# Nanobody design against an archaeal nascent polypeptide-associated complex protein

The surface this nanobody covers is a mostly helical patch, where nonpolar side chains lie beside acidic ones. It belongs to the nascent polypeptide-associated complex protein of an unclassified Candidatus Bathyarchaeota archaeon.

Target sequence: MPSGRDALRMMQKMGMDTKSLDDVHDVTIRTSDRKIIIEEPSVMSIAMQGQNMYQVTGGTIREETITSETKVTIPEEDVKMVAEQANVSMDEGKKALEGSGGDLAEAIVSLKKKV

Starting nanobody: QVQLVESGGGLVQAGGSLRLSCAVSGRISSSYALGWFRQAPGKEREFVATISELLNLILYADSVKGRFTISRDTAKNMVFLQMNSLKIEDTALYYCAVKSIKSLRRLTGPDEVDYWGQGTQVTVSS

In silico complex, binder last:
Amino acid sequence: MPSGRDALRMMQKMGMDTKSLDDVHDVTIRTSDRKIIIEEPSVMSIAMQGQNMYQVTGGTIREETITSETKVTIPEEDVKMVAEQANVSMDEGKKALEGSGGDLAEAIVSLKKKV
Amino acid sequence: QVQLVESGGGLVQAGGSLRLSCAVSGRISSSYALGWFRQAPGKEREFVATISELLNLILYADSVKGRFTISRDTAKNMVFLQMNSLKIEDTALYYCAVKSIKSLRRLTGPDEVDYWGQGTQVTVSS
Repeated sequence: MPSGRDALRMMQKMGMDTKSLDDVHDVTIRTSDRKIIIEEPSVMSIAMQGQNMYQVTGGTIREETITSETKVTIPEEDVKMVAEQANVSMDEGKKALEGSGGDLAEAIVSLKKKV
Repeated sequence: QVQLVESGGGLVQAGGSLRLSCAVSGRISSSYALGWFRQAPGKEREFVATISELLNLILYADSVKGRFTISRDTAKNMVFLQMNSLKIEDTALYYCAVKSIKSLRRLTGPDEVDYWGQGTQVTVSS
């Protein structure tokens, strides 16, 4: 990527509306399986034709893994436990876990109440 | 609003036995797991044993398997840890814990424990 100074100069030449954001402590990018935290970055807001973009430069980057309990992907061992304890099929157990956001106890309890 | 009070710790020679008790006050849903963790000086708190009525499941750490037995008295609202064939390495502060059951993978970790006791000291001498 070009340096932040070079990128800023280029954007101003193209007539883009830019604004530097003050007091940014971090930028967090959350995906399904991780969080990317950029600490003490330089952040610029870029507005063009009703769209807002942000350029993040510098900073210290660290990553945090999002545990499998919060992911869309459901561990097969948890599906098996639900199916066994609630006396339902694997498919029904998986659907219950998806409905509870991966919460094992909530899934089992919800299936037992339907009986 | 849940309180956990451990008892039964003390000084014991290697090869001996102790029985830890945890009195649970307040309401605990059957969808919670009950268990024991321990912390030796300078080390992180580690899993020892858990019992879950909802999952019909009892788990032990590999280091205590075959020597320790977890049990529960539902009528008295108590959890026990029978510790046999004690080793010097078992010296630690033992904590009773109540934990939400979110996933099997996280069941044995100290993260997301809802209630901890104050702990009872177990010291094993040579």

Every structure and outcome here comes from computational prediction, with nothing measured at the bench. Residues are numbered sequentially along each chain, without an antibody numbering scheme, and both chains happen to have a Leu104.

Two binding loops make the main starting contacts. CDR2 places Leu54 and Leu55 against the target's helices, while CDR3 contributes Ile101, Lys102 and Leu104.

Candidate 1. S31D with L55D ranks far worse than the starting design. Binder Ser31, in CDR1, only grazes target Ala105 and Val109, whereas binder Leu55 rests against target Met81 and Leu104 and makes a backbone hydrogen bond to Gln85. With two aspartates, the nanobody has no reliable placement. Burying charge on a nonpolar surface is a plausible cost, but this pair cannot separate the two changes.

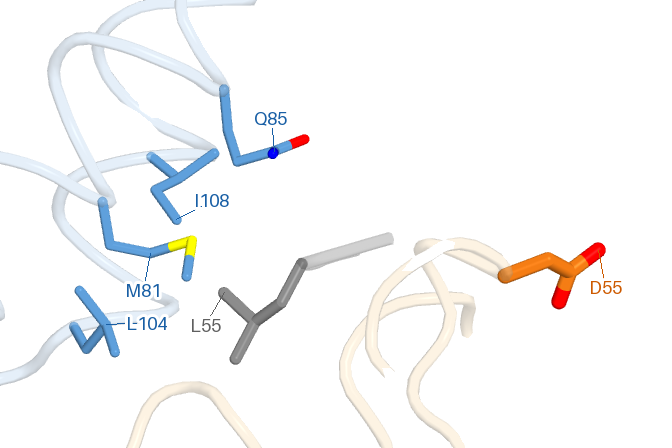
L55D is overlaid on the earlier pose, with the old side chain in gray, the new one in orange, and target Met81, Gln85, Leu104 and Ile108 in blue. The close-ups each come from a single predicted structure, whose polar contacts are dashed; only those that persist from model to model count as bonds in the text.

Candidate 2. L55D alone is computed to be strongly unfavorable. Again no dependable pose emerges, so this change is damaging even without S31D. Aspartate branches much as leucine does, but its carboxylate prefers water and probably suits target Met81 and Leu104 poorly.

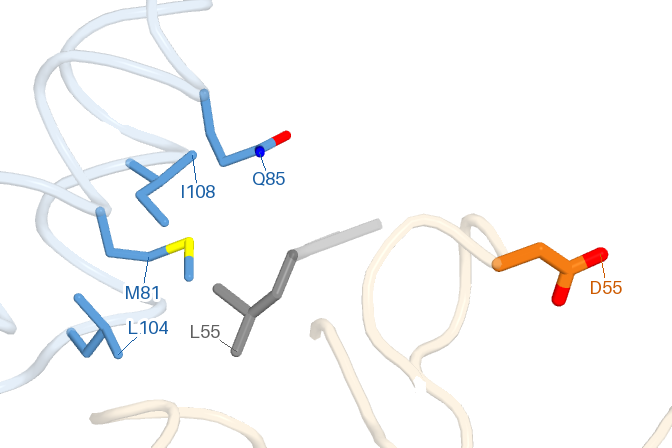
L55D is laid onto the earlier pose beside target Met81, Gln85, Leu104 and Ile108.

Candidate 3. Pairing Y32N with K99G gives a much worse rank than the start. Neither Tyr32 in CDR1 nor Lys99 in CDR3 touches the target consistently, so contacts do not explain why the pose becomes uncertain. An effect on loop shape is possible.

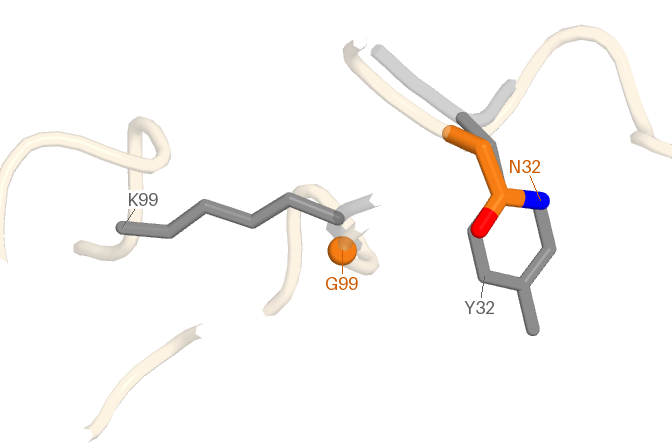
Y32N and K99G are shown with no target residue near enough to draw.

Candidate 4. Y32N with G109V ranks better and becomes the best design so far, so both changes carry forward. Neither binder position has a steady target contact before or after, which leaves the gain unexplained and the credit unassigned. Since Y32N is tolerated here, K99G is the likelier source of trouble in candidate 3.

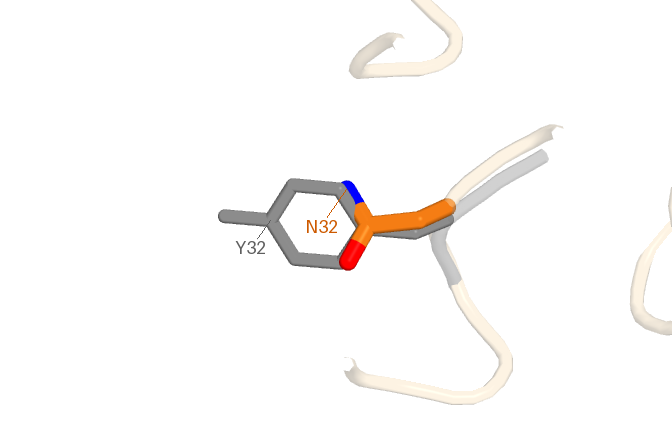
Y32N is shown with no target residue within drawing range.

Candidate 5. L104K is computed to be highly unfavorable against the best design so far. Binder Leu104 nestles among target Glu77, Asp78, Met81 and Leu104, with a backbone hydrogen bond to Asp78. Lysine might seem a natural partner for those acids, yet it leaves the nanobody without a trustworthy pose. The leucine's nonpolar fit appears to matter more than complementary charge.

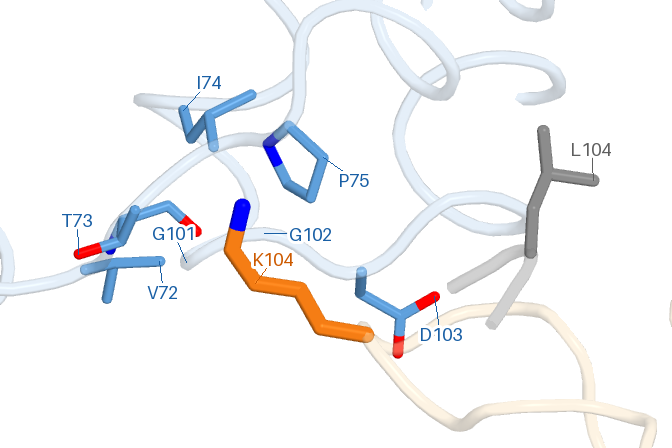
L104K is superimposed on the earlier pose, with target Val72 through Pro75 and Gly101 through Asp103.

Candidate 6. With K102R, the design ranks far worse. Binder Lys102 forms a salt bridge with target Asp103, and its backbone hydrogen-bonds to that of target Leu104. Arginine preserves the charge, but the complex is no longer modelled with confidence. Its broader tip may fit poorly here, although there is no reliable geometry to confirm that.

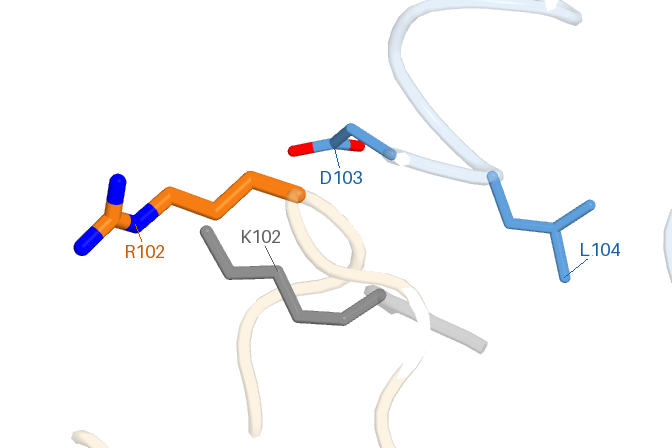
K102R is placed on the earlier pose next to target Asp103 and Leu104.

Candidate 7. L55H ranks much worse. Where the binder's leucine lies on target Met81 and Leu104, histidine offers a flat, polar ring, and no convincing pose results. As with aspartate, the likely problem is the loss of a well-fitting hydrocarbon side chain.

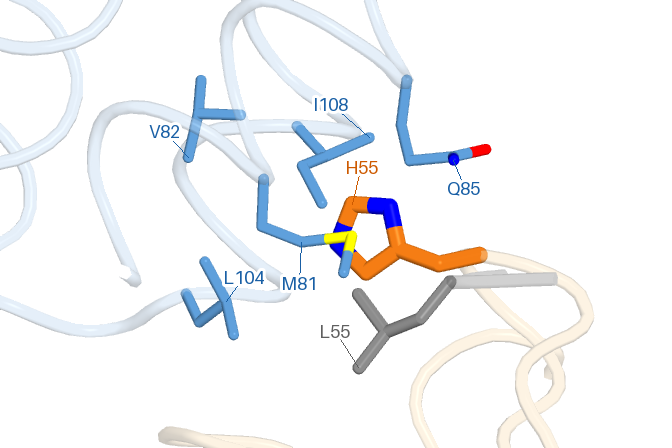
L55H is overlaid on the earlier pose among target Met81, Val82, Gln85, Leu104 and Ile108.

Candidate 8. N56G plus L107M is computed to be unfavorable. Binder Asn56 brushes target Gln85, and glycine gives up that light touch, while binder position 107 has no consistent contact as either leucine or methionine. Glycine could loosen CDR2, but the contacts say little about which change is responsible.

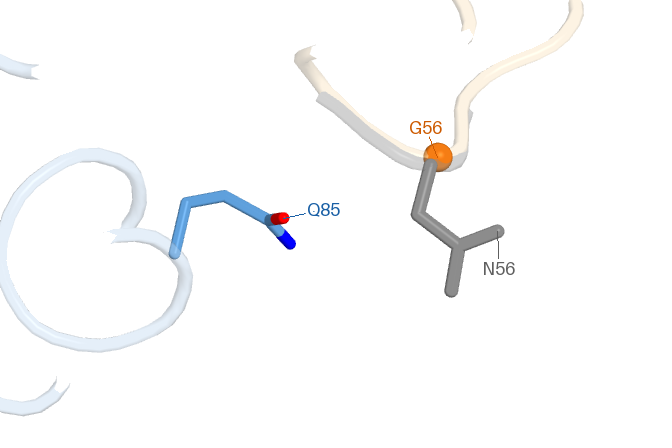
N56G is shown with target Gln85.

Candidate 9. L54S and S103R together rank far worse. Binder Leu54 covers target Ala105 and Ile108, while binder Ser103 only skims target Asp78 and Leu104. The altered nanobody cannot be placed reliably. A small, polar serine would probably leave the leucine's patch poorly covered, though the bulky arginine may also contribute.

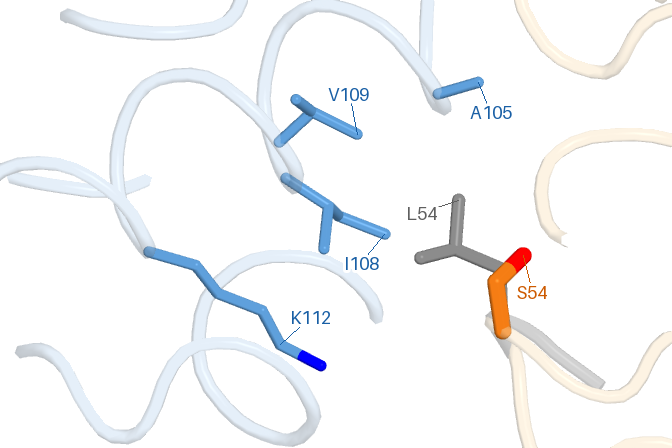
L54S is set onto the earlier pose near target Ala105, Ile108, Val109 and Lys112.

Candidate 10. L104Y is computed to be strongly unfavorable. The binder's tyrosine still lies against target Glu77 and Met81 and keeps the backbone hydrogen bond to Asp78, but loses close packing with target Asp78 and Leu104. A new contact between binder Arg105 and target Glu77 does not compensate. Taken with the lysine result, this suggests a site suited to leucine's compact, branched shape.

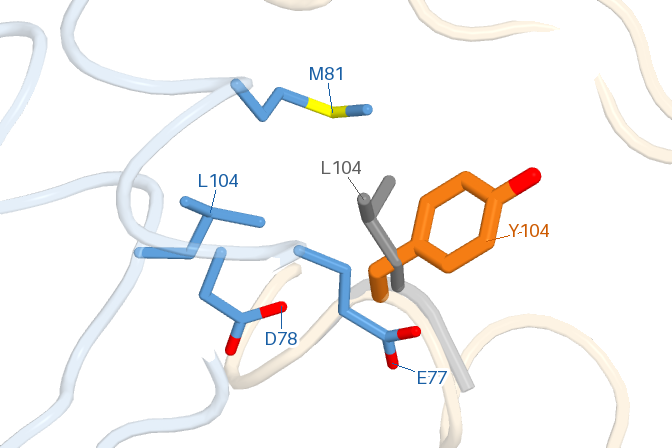
L104Y appears with target Glu77, Asp78, Met81 and Leu104.

Candidate 11. Combining I101V and S103R produces a far worse rank. Like binder Ile101, valine contacts target Leu104 and makes a backbone-to-backbone hydrogen bond with Ala105. The arginine adds only glancing contacts with target Gly101 and Gly102. Nearby, binder Lys102 loses its salt bridge to target Asp103, and binder Leu104 loses its backbone hydrogen bond to target Asp78. CDR3 may have shifted, but neither change is tested alone.

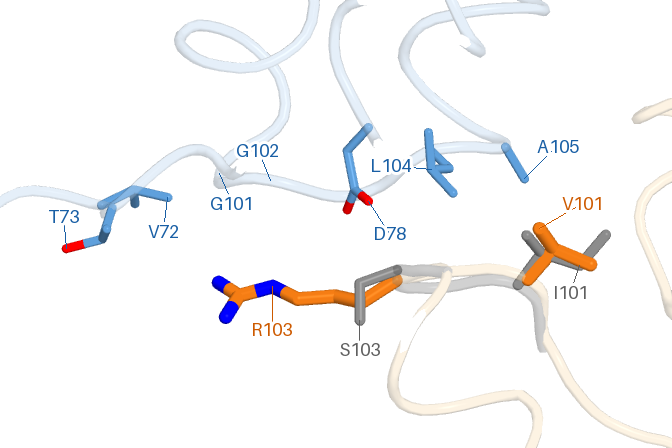
I101V and S103R are drawn with target Val72, Thr73, Asp78, Gly101, Gly102, Leu104 and Ala105.

Candidate 12. I101T ranks much worse. Threonine is shorter than isoleucine and brings a hydroxyl to where the binder meets target Leu104, and the predicted placement becomes unreliable. Isoleucine's nonpolar bulk may help seat the backbone against target Ala105, a reading compatible with the valine candidate.

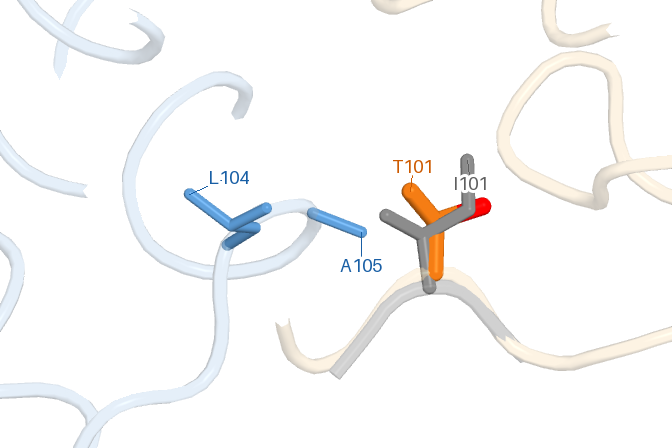
I101T is shown beside target Leu104 and Ala105.

Candidate 13. L54N with N56D is computed to be very unfavorable. A polar amide replaces the binder leucine over target Ala105 and Ile108, and a negative charge replaces the asparagine near target Gln85. No pose is dependable. Both polar replacements of Leu54 thus accompany large losses, suggesting a need for nonpolar cover, although each comes with a second change.

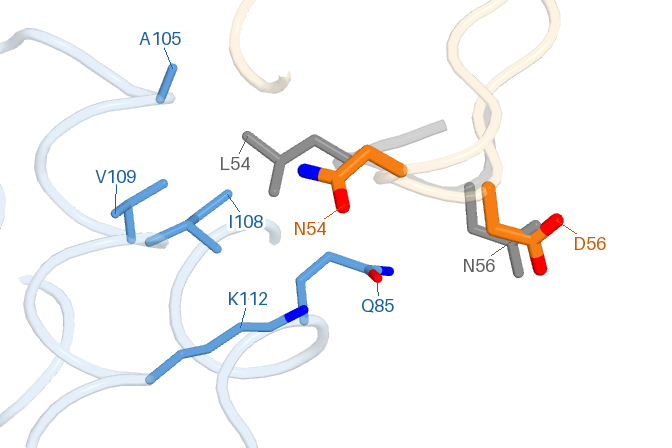
L54N and N56D are overlaid on the earlier pose with target Gln85, Ala105, Ile108, Val109 and Lys112.

Candidate 14. The pair L55Y and N56S ranks far worse. The binder's contacts with target Met81, Leu104 and Gln85 give way to an uncertain pose. N56S may play a part, but aspartate, histidine and tyrosine all fare badly at binder position 55, which points to a preference for leucine's shape and nonpolar character.

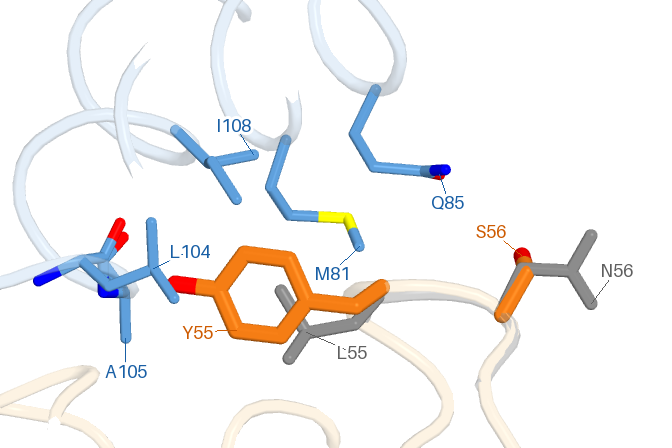
L55Y and N56S are laid onto the earlier pose beside target Met81, Gln85, Leu104, Ala105 and Ile108.

Candidate 15. S100H is computed to be favorable and is carried into the best design so far. Binder Ser100, in CDR3, has no steady target contact, whereas histidine both leans on target Asp103 and hydrogen-bonds to it. The ring's greater reach and ability to donate a hydrogen bond probably account for the gain. Binder Lys102 loses its salt bridge to that same aspartate, so the bridge appears dispensable when histidine engages the acid.

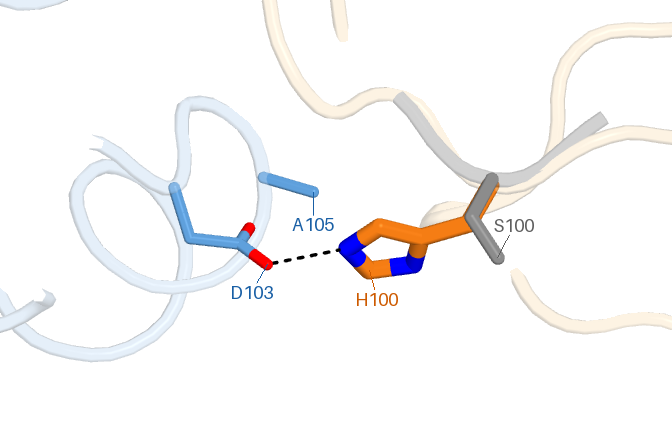
S100H is shown with target Asp103 and Ala105.

Candidate 16. S31I with R105Y ranks worse than the best design so far. At binder position 31, isoleucine turns a faint touch on target Ala105 into close packing. However, binder Arg105 now has a salt bridge with target Glu77, and its tyrosine replacement makes no steady contact. Losing the charge pair plausibly outweighs the added packing, though the two effects are not separated.

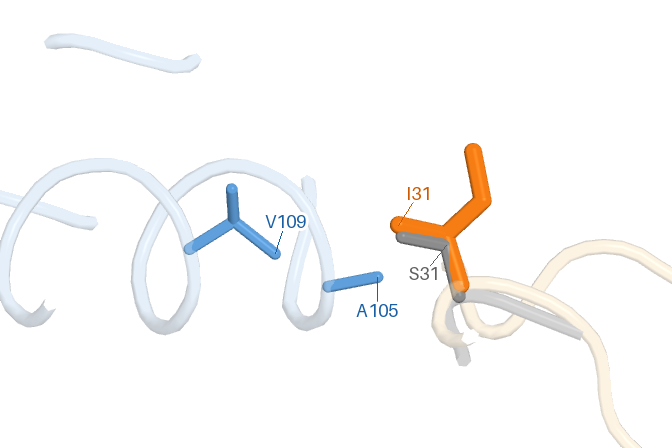
S31I is drawn beside target Ala105 and Val109.

The best design overall is candidate 15, carrying Y32N, S100H and G109V. It ranks far better than the start, and its interface is predicted with moderate confidence.

Final nanobody: QVQLVESGGGLVQAGGSLRLSCAVSGRISSSNALGWFRQAPGKEREFVATISELLNLILYADSVKGRFTISRDTAKNMVFLQMNSLKIEDTALYYCAVKHIKSLRRLTVPDEVDYWGQGTQVTVSS

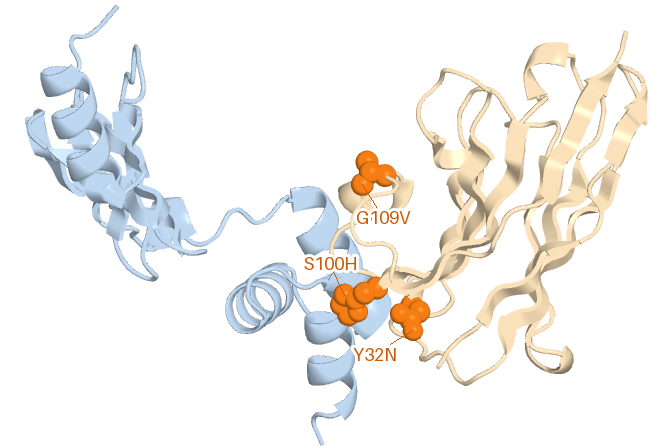
The final complex shows the target in pale blue and the binder in pale orange, with the side chains changed by Y32N, S100H and G109V as orange spheres.

For this target, the predictions favor a closely fitted aliphatic core. Binder Leu54 covers target Ala105, Ile108 and Val109, while binder Leu55, Ile101 and Leu104 gather around the target's Leu104, with those two leucines also meeting target Met81. Single changes support the choices at binder positions 55, 101 and 104; the evidence at 54 comes only from pairs. Backbone hydrogen bonds to target Asp78, Gln85, Leu104 and Ala105 accompany this packing.

Around that core, the predictions favor histidine at binder position 100 facing target Asp103, lysine over arginine at 102 and, less certainly, arginine at 105 facing target Glu77. Binder Asn32 and Val109 are favored as a pair for reasons the contacts do not reveal. The changes to avoid, as computed, are those that put charged, polar or aromatic side chains into the aliphatic core, even where a neighboring target acid makes a positive charge look attractive.